Fitting a nanobody to a mixed charged and nonpolar site

How can one binder satisfy both exposed charges and nonpolar side chains? Covering a nonpolar patch releases water favorably, but burying a charge is costly unless new polar partners replace that water. Our target poses this problem: it is the methylated-DNA-[protein]-cysteine S-methyltransferase DNA binding domain-containing protein of Terasakiispira papahanaumokuakeensis, and the binder is a nanobody. All structures here are predicted, and the binding outcomes are computed from them rather than measured.

Target sequence: MSPGLARLVEVLALLPPGRLMTYGELARQAALGSPRMSARLLGQLPDRERLPWWRIVNAQRRISEHGAQDEQHQRLAEEGLLPDTRGRYPISAFWP

Starting nanobody: QVQLQESGGGLVQAGGSLRLSCTASGRTSSINVMGWFRQAPGKDREFVAAIGWRTGLTDNAGSVKGRFTISRDNAKNTVYLQMNSLKPEDTAVYYCAALVVTVGDDPGVYDYWGQGTQVTVSS

A model of the two together, with the target as the first chain:
Amino acid sequence: MSPGLARLVEVLALLPPGRLMTYGELARQAALGSPRMSARLLGQLPDRERLPWWRIVNAQRRISEHGAQDEQHQRLAEEGLLPDTRGRYPISAFWP
Amino acid sequence: QVQLQESGGGLVQAGGSLRLSCTASGRTSSINVMGWFRQAPGKDREFVAAIGWRTGLTDNAGSVKGRFTISRDNAKNTVYLQMNSLKPEDTAVYYCAALVVTVGDDPGVYDYWGQGTQVTVSS
Repeated sequence: MSPGLARLVEVLALLPPGRLMTYGELARQAALGSPRMSARLLGQLPDRERLPWWRIVNAQRRISEHGAQDEQHQRLAEEGLLPDTRGRYPISAFWP
Repeated sequence: QVQLQESGGGLVQAGGSLRLSCTASGRTSSINVMGWFRQAPGKDREFVAAIGWRTGLTDNAGSVKGRFTISRDNAKNTVYLQMNSLKPEDTAVYYCAALVVTVGDDPGVYDYWGQGTQVTVSS
């Protein structure tokens, strides 16, 4: 496992249920070079059932078009997170 | 494989303090997160605190926030739980746990658990 992926795994493992993080904040917490790097490494996760990739949204607080959008929406809804009519998640949910 | 050994449990009066230790052995370079959980009699095991092995990022359960502090000493492969202002409600068996994540040909993620250490807080 690359050092960057290992740091990203640590951040995800600590991100609590019902809380969100942007790709940019994920990159900052994991000491990655860019939000694009955090998105790339999310595609390489070794344990997608226990590592909460679904809690990561874009800077507009919306789900990105990555191919698993419906699953992401469903998992967030199970945690009590619902978007507004414009697809934006509440700012109060963002962690830390 | 990773093996975890807790120590530091015991009997303490309410308002007192204890420090738990958990030392990891085996393939410790593969550890991603170390954490503490607790289980009181008749209740489900609950999360207490966790720390990222490399990042030092921490998370604490709301019920212990401000009273318990998790820390690490990577040179000793050890995590600590400093428990202050202890209450009778903190009485439980405390378990150390490790998250290990692998990529490529290795097996999937392993969760390793210690045997537990009893903490009893008397009034």

Numbering is sequential along each chain, not by an antibody scheme. Initially the binder's CDR2 loop lies against a target helix bearing E10 and L14, while CDR3 reaches the target loop around R50. Substitutions are always in the binder, and each step is compared with the working design, the best so far.

We begin with T55S. In CDR2, T55 packs against target R7 and E10 and hydrogen-bonds to E10 through both backbone and side chain. When you put T55S into the binder, predicted affinity falls. No reliable pose emerges. Serine keeps the hydroxyl, so threonine's methyl group may matter for packing or loop shape.

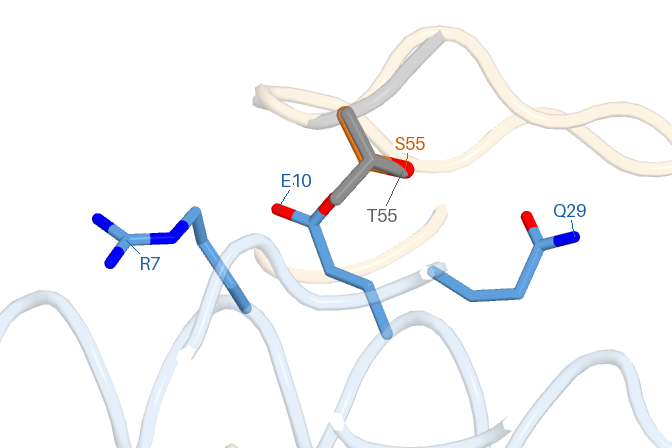
T55S overlaid on the earlier pose near target R7, E10 and Q29, with the old side chain gray, the new one orange and target residues blue. Each close-up shows one of several predicted models, with close polar atoms joined by dashes; the text goes by what most predictions agree on, which may be fewer bonds.

Next comes T58P+Y110F. T58 in CDR2 grazes target L14 and W95, and Y110 in CDR3 has no consistent contact. The modelled consequence is worse binding, with no trustworthy pose. Proline restricts the backbone and phenylalanine lacks a hydroxyl, but we cannot tell which matters.

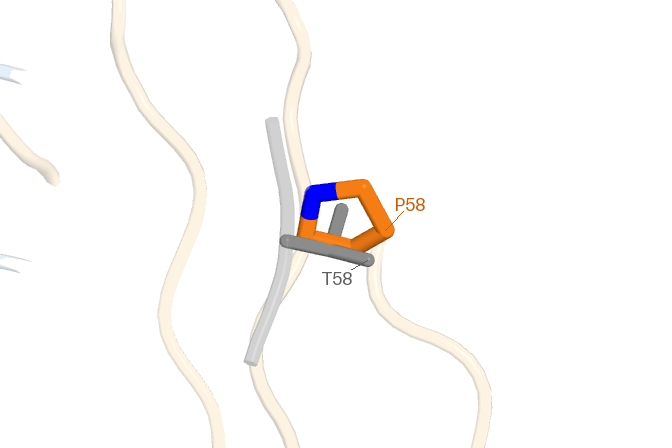
T58P overlaid on the earlier pose, with no target residue close enough to draw.

T55Y replaces the threonine beside target R7 and E10 with an aromatic residue. It is predicted to impair binding, and the complex cannot be placed confidently. The ring may hold its hydroxyl too far out to serve as threonine's does.

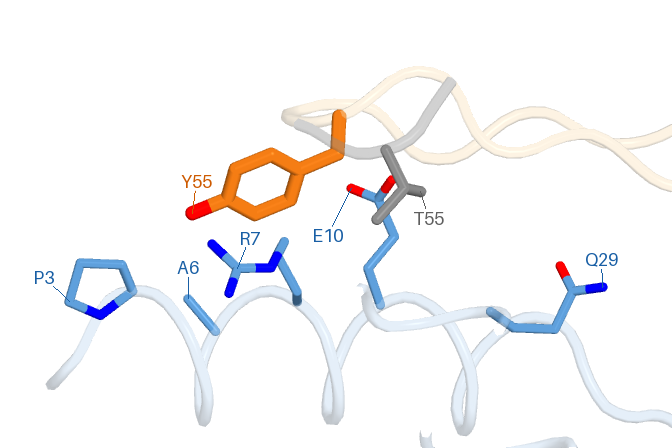
T55Y with target A6, R7, E10 and Q29.

N32D adds a negative charge in CDR1, where asparagine rests against target V9. With this substitution, predicted affinity rises sharply, and it enters the working design. D32 only brushes V9 and E10, which does not explain the gain. Elsewhere, binder V33 reaches target L14, V101 trades target P46 for R50, and D106 gains a backbone hydrogen bond to R50. The benefit may therefore come from reseated loops.

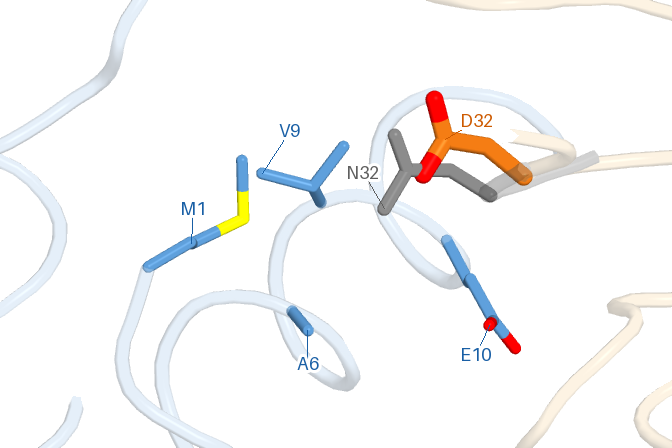
N32D with target M1, A6, V9 and E10.

R54L+L57M alters CDR2 twice. R54 packs against target A6 and E10 and forms a salt bridge with E10, while L57 touches target V11, L14, Q29 and W95. The computed result is that binding holds, so the working design stays. Both new residues keep the old packing partners, and the backbone bond from position 54 to E10 survives. The salt bridge is gone, as is V101's packing against R50. That bridge may be dispensable, although methionine could be compensating.

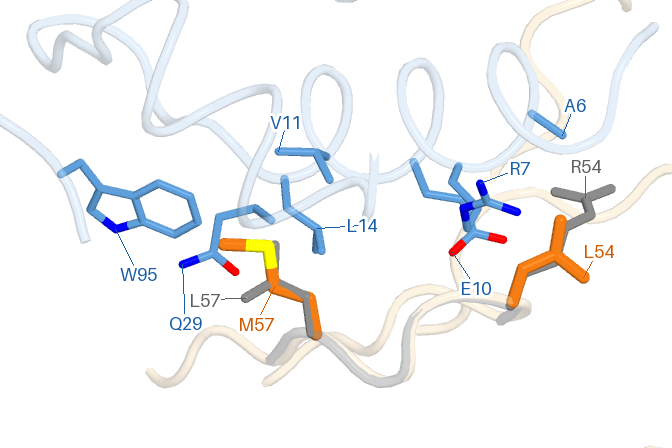
R54L+L57M with target A6, E10, V11, L14, Q29 and W95.

R54S shortens the same arginine that covers target A6 and pairs with E10. It is expected to weaken binding. Serine hydrogen-bonds to E10 through backbone and side chain, but loses the packing along with the salt bridge. Taken with the leucine variant, this suggests that arginine's hydrocarbon stem does useful work.

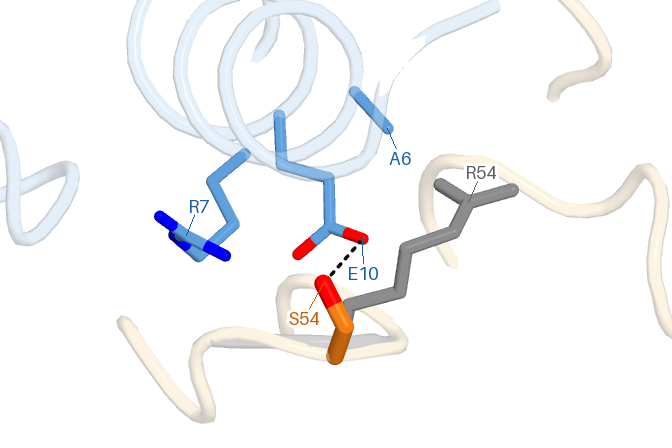
R54S with target A6, R7 and E10.

L57F enlarges the leucine lying against target V11, L14, Q29 and W95. When you introduce it, predicted affinity drops steeply. Phenylalanine keeps those neighbors and adds target P96, so more contact need not mean better fit. A rigid ring may be too bulky where flexible methionine seemed tolerable.

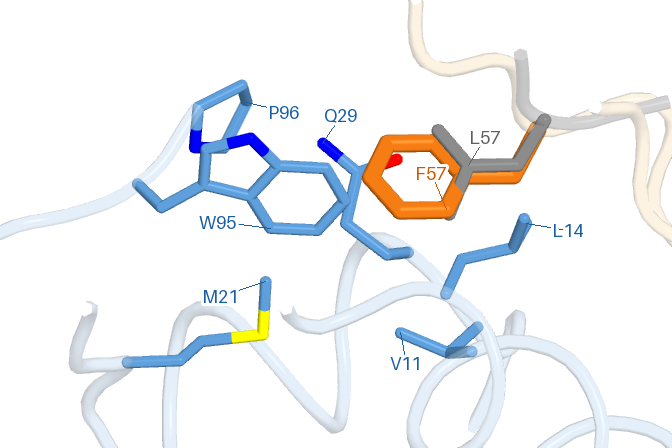
L57F with target V11, L14, Q29, W95 and P96.

G104Q adds a side chain in CDR3, where glycine lightly touches target D47 and R50. In the model, binding becomes much worse, and no dependable pose is found. The loop may need glycine's small size or its unusual backbone angles.

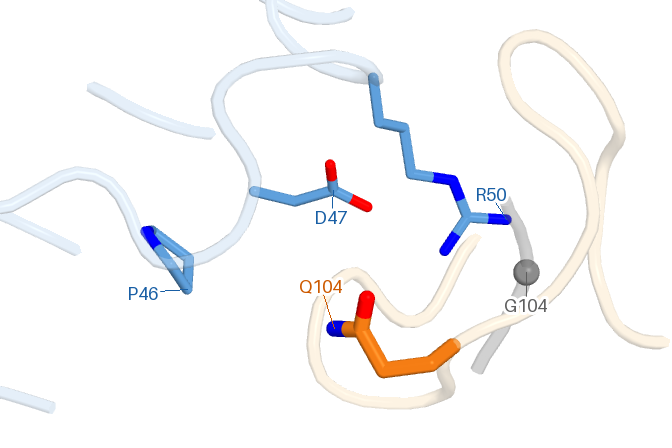
G104Q with target P46, D47 and R50.

V109W changes a CDR3 residue that now contacts the target through a backbone hydrogen bond to R50. It is predicted to impair binding severely. That bond persists, but V101 loses its packing against R50 and D106 its backbone bond. The large indole seems to disturb the surrounding loop.

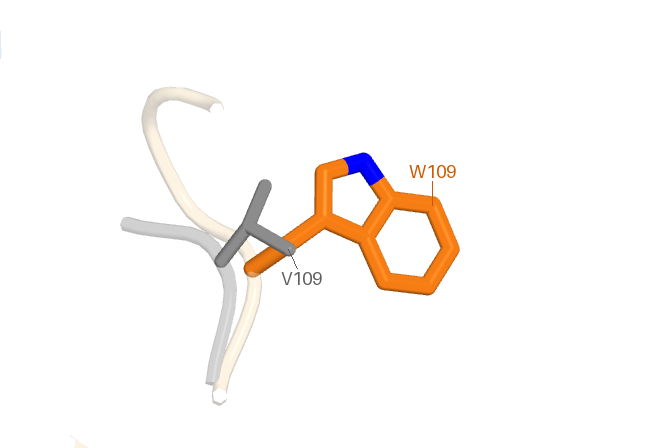
V109W, with no target residue close enough to draw.

P107E replaces a CDR3 proline that lies against target R50. With glutamate there, predicted affinity falls. E107 finds no steady partner, and V101 also loses its packing against R50. An opposite charge does not guarantee a salt bridge, and proline's rigid ring likely helps shape this contact.

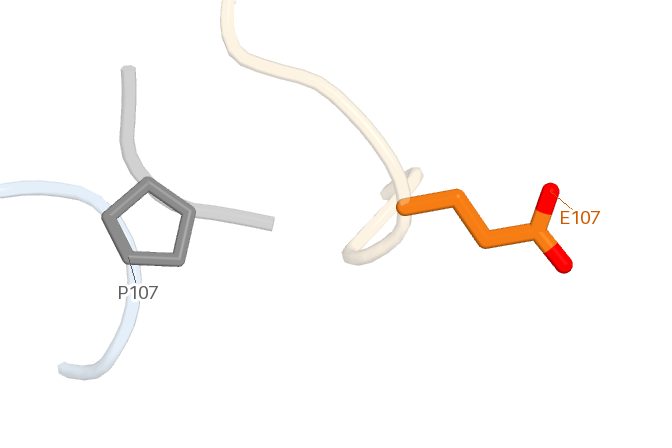
P107E with the old binder overlaid on the new pose and no target residue close enough to draw.

In V101L+V109Q, both original valines make backbone bonds to target R50, and V101 also nestles against V9, R50 and L51. The computed effect is far worse binding, without a credible pose. Losing two compact, beta-branched side chains may reshape CDR3, though their effects cannot be separated.

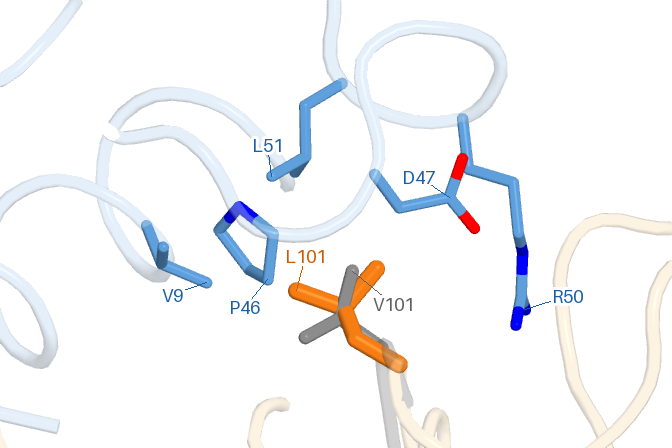
V101L with target V9, P46, D47, R50 and L51.

G52D+D105E changes a CDR2 glycine that skims target E10 and L14, and a CDR3 aspartate that skims R50. The pair is expected to weaken binding greatly, and the pose becomes uncertain. A new carboxylate near E10 could crowd and repel it, but the longer acid at 105 may also contribute.

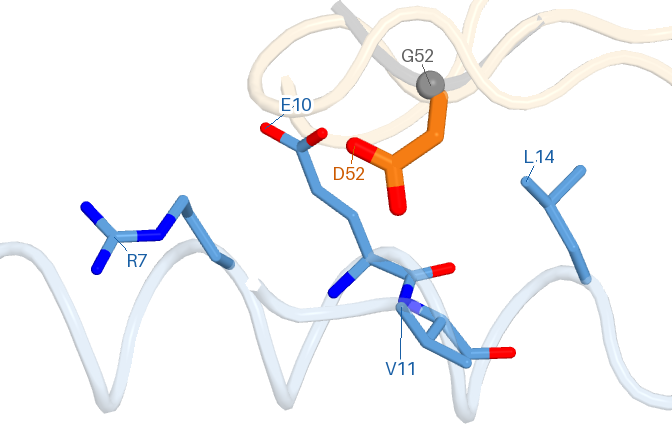
G52D overlaid on the earlier pose near target R7, E10, V11 and L14.

T55L removes the hydroxyl that bonds to target E10. When you make this substitution, predicted affinity declines. Leucine retains the backbone bond and the packing against R7 and E10, and binder G56 gains a backbone bond to E10. However, R54 loses its packing and salt bridge with E10, and L57 leaves target W95. Nonpolar bulk apparently cannot replace the hydroxyl without disturbing its neighbors.

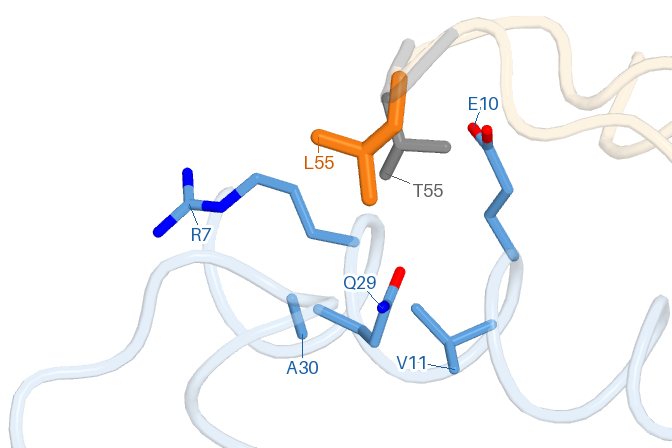
T55L with target R7, E10, V11 and Q29.

T55N offers an amide in place of that threonine beside target R7 and E10. Modelled binding worsens greatly, and no pose is convincing. Together, the replacements suggest that this position needs threonine's combination of hydroxyl, methyl and compact branching.

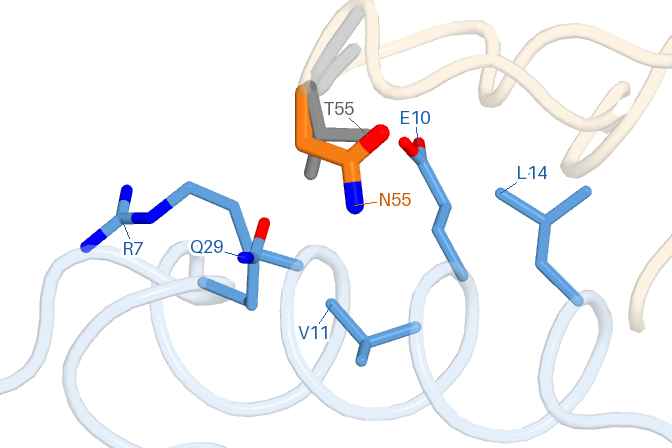
T55N overlaid on the earlier pose near target R7, E10, V11 and L14.

D59S removes a charge from CDR2, where aspartate rests against target W95. It is predicted to improve binding, and it is carried forward. Serine keeps that contact, packs against target L14 and hydrogen-bonds to the L14 backbone. A small neutral donor plausibly suits this largely nonpolar patch better than a carboxylate.

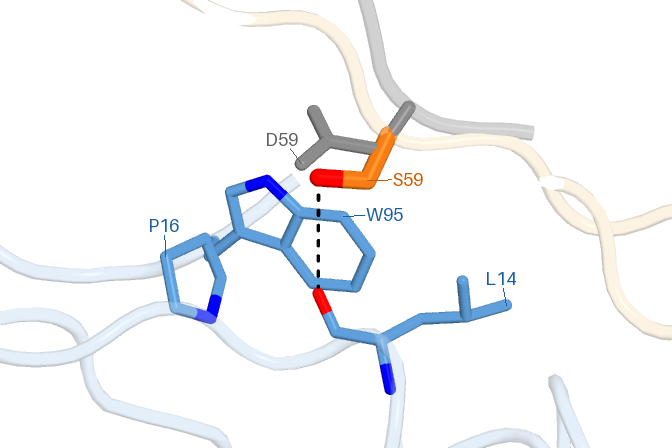
D59S with target L14, P16 and W95.

L57V+D105S trims the leucine touching target V11, L14, Q29 and W95, and neutralizes an aspartate now close to target D47. With both in place, predicted affinity rises, and both are kept. V57 touches only L14, S105 grazes D47 and R50, and S59 loses its packing against W95. Relief of charge repulsion or of crowding could be responsible, but neither substitution is tested alone.

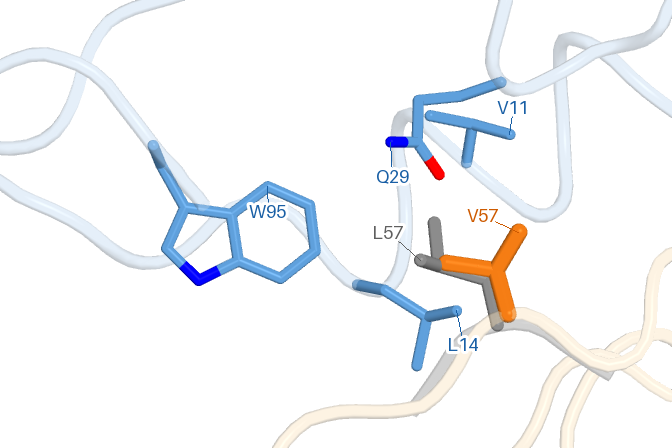
L57V with target V11, L14, Q29 and W95.

The best design overall is N32D+L57V+D59S+D105S, with a confidently modelled interface and far better predicted binding than the start.

Final nanobody: QVQLQESGGGLVQAGGSLRLSCTASGRTSSIDVMGWFRQAPGKDREFVAAIGWRTGVTSNAGSVKGRFTISRDNAKNTVYLQMNSLKPEDTAVYYCAALVVTVGSDPGVYDYWGQGTQVTVSS

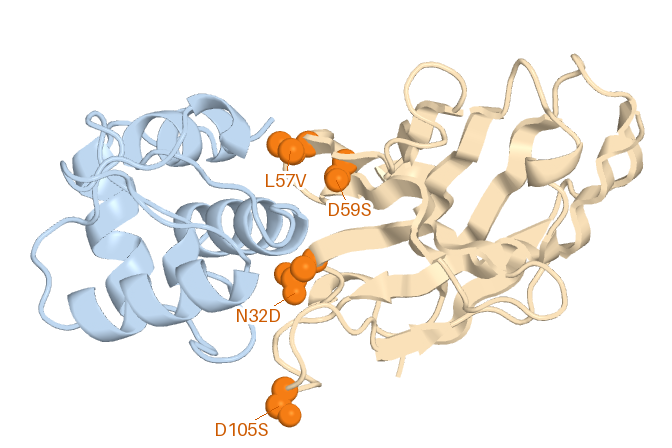
The whole final complex, with the target pale blue, the binder pale orange and side chains that differ from the start as orange spheres.

The predictions favor a binder that surrounds two charged target residues, largely with backbone hydrogen bonds. E10 receives them from W53, R54 and T55, with threonine preferred at 55 and a side chain long enough to pack at 54. R50 receives them from V100, V101, G104, D106 and V109, while L99 and P107 pack against it and D111 supplies a salt bridge. Modest aliphatic side chains cover the nonpolar surface: V33 and V57 on target L14, L99 on A13, and V101 on V9 and L51.

Around these anchors, the models favor aspartate at 32, serine at 59 and, at least together with V57, serine at 105. They disfavor aromatic bulk at 55, 57 and 109, glutamine at 104 and glutamate at 107. More tentatively, they argue against acids close to target E10 at position 52 or close to D47 at position 105.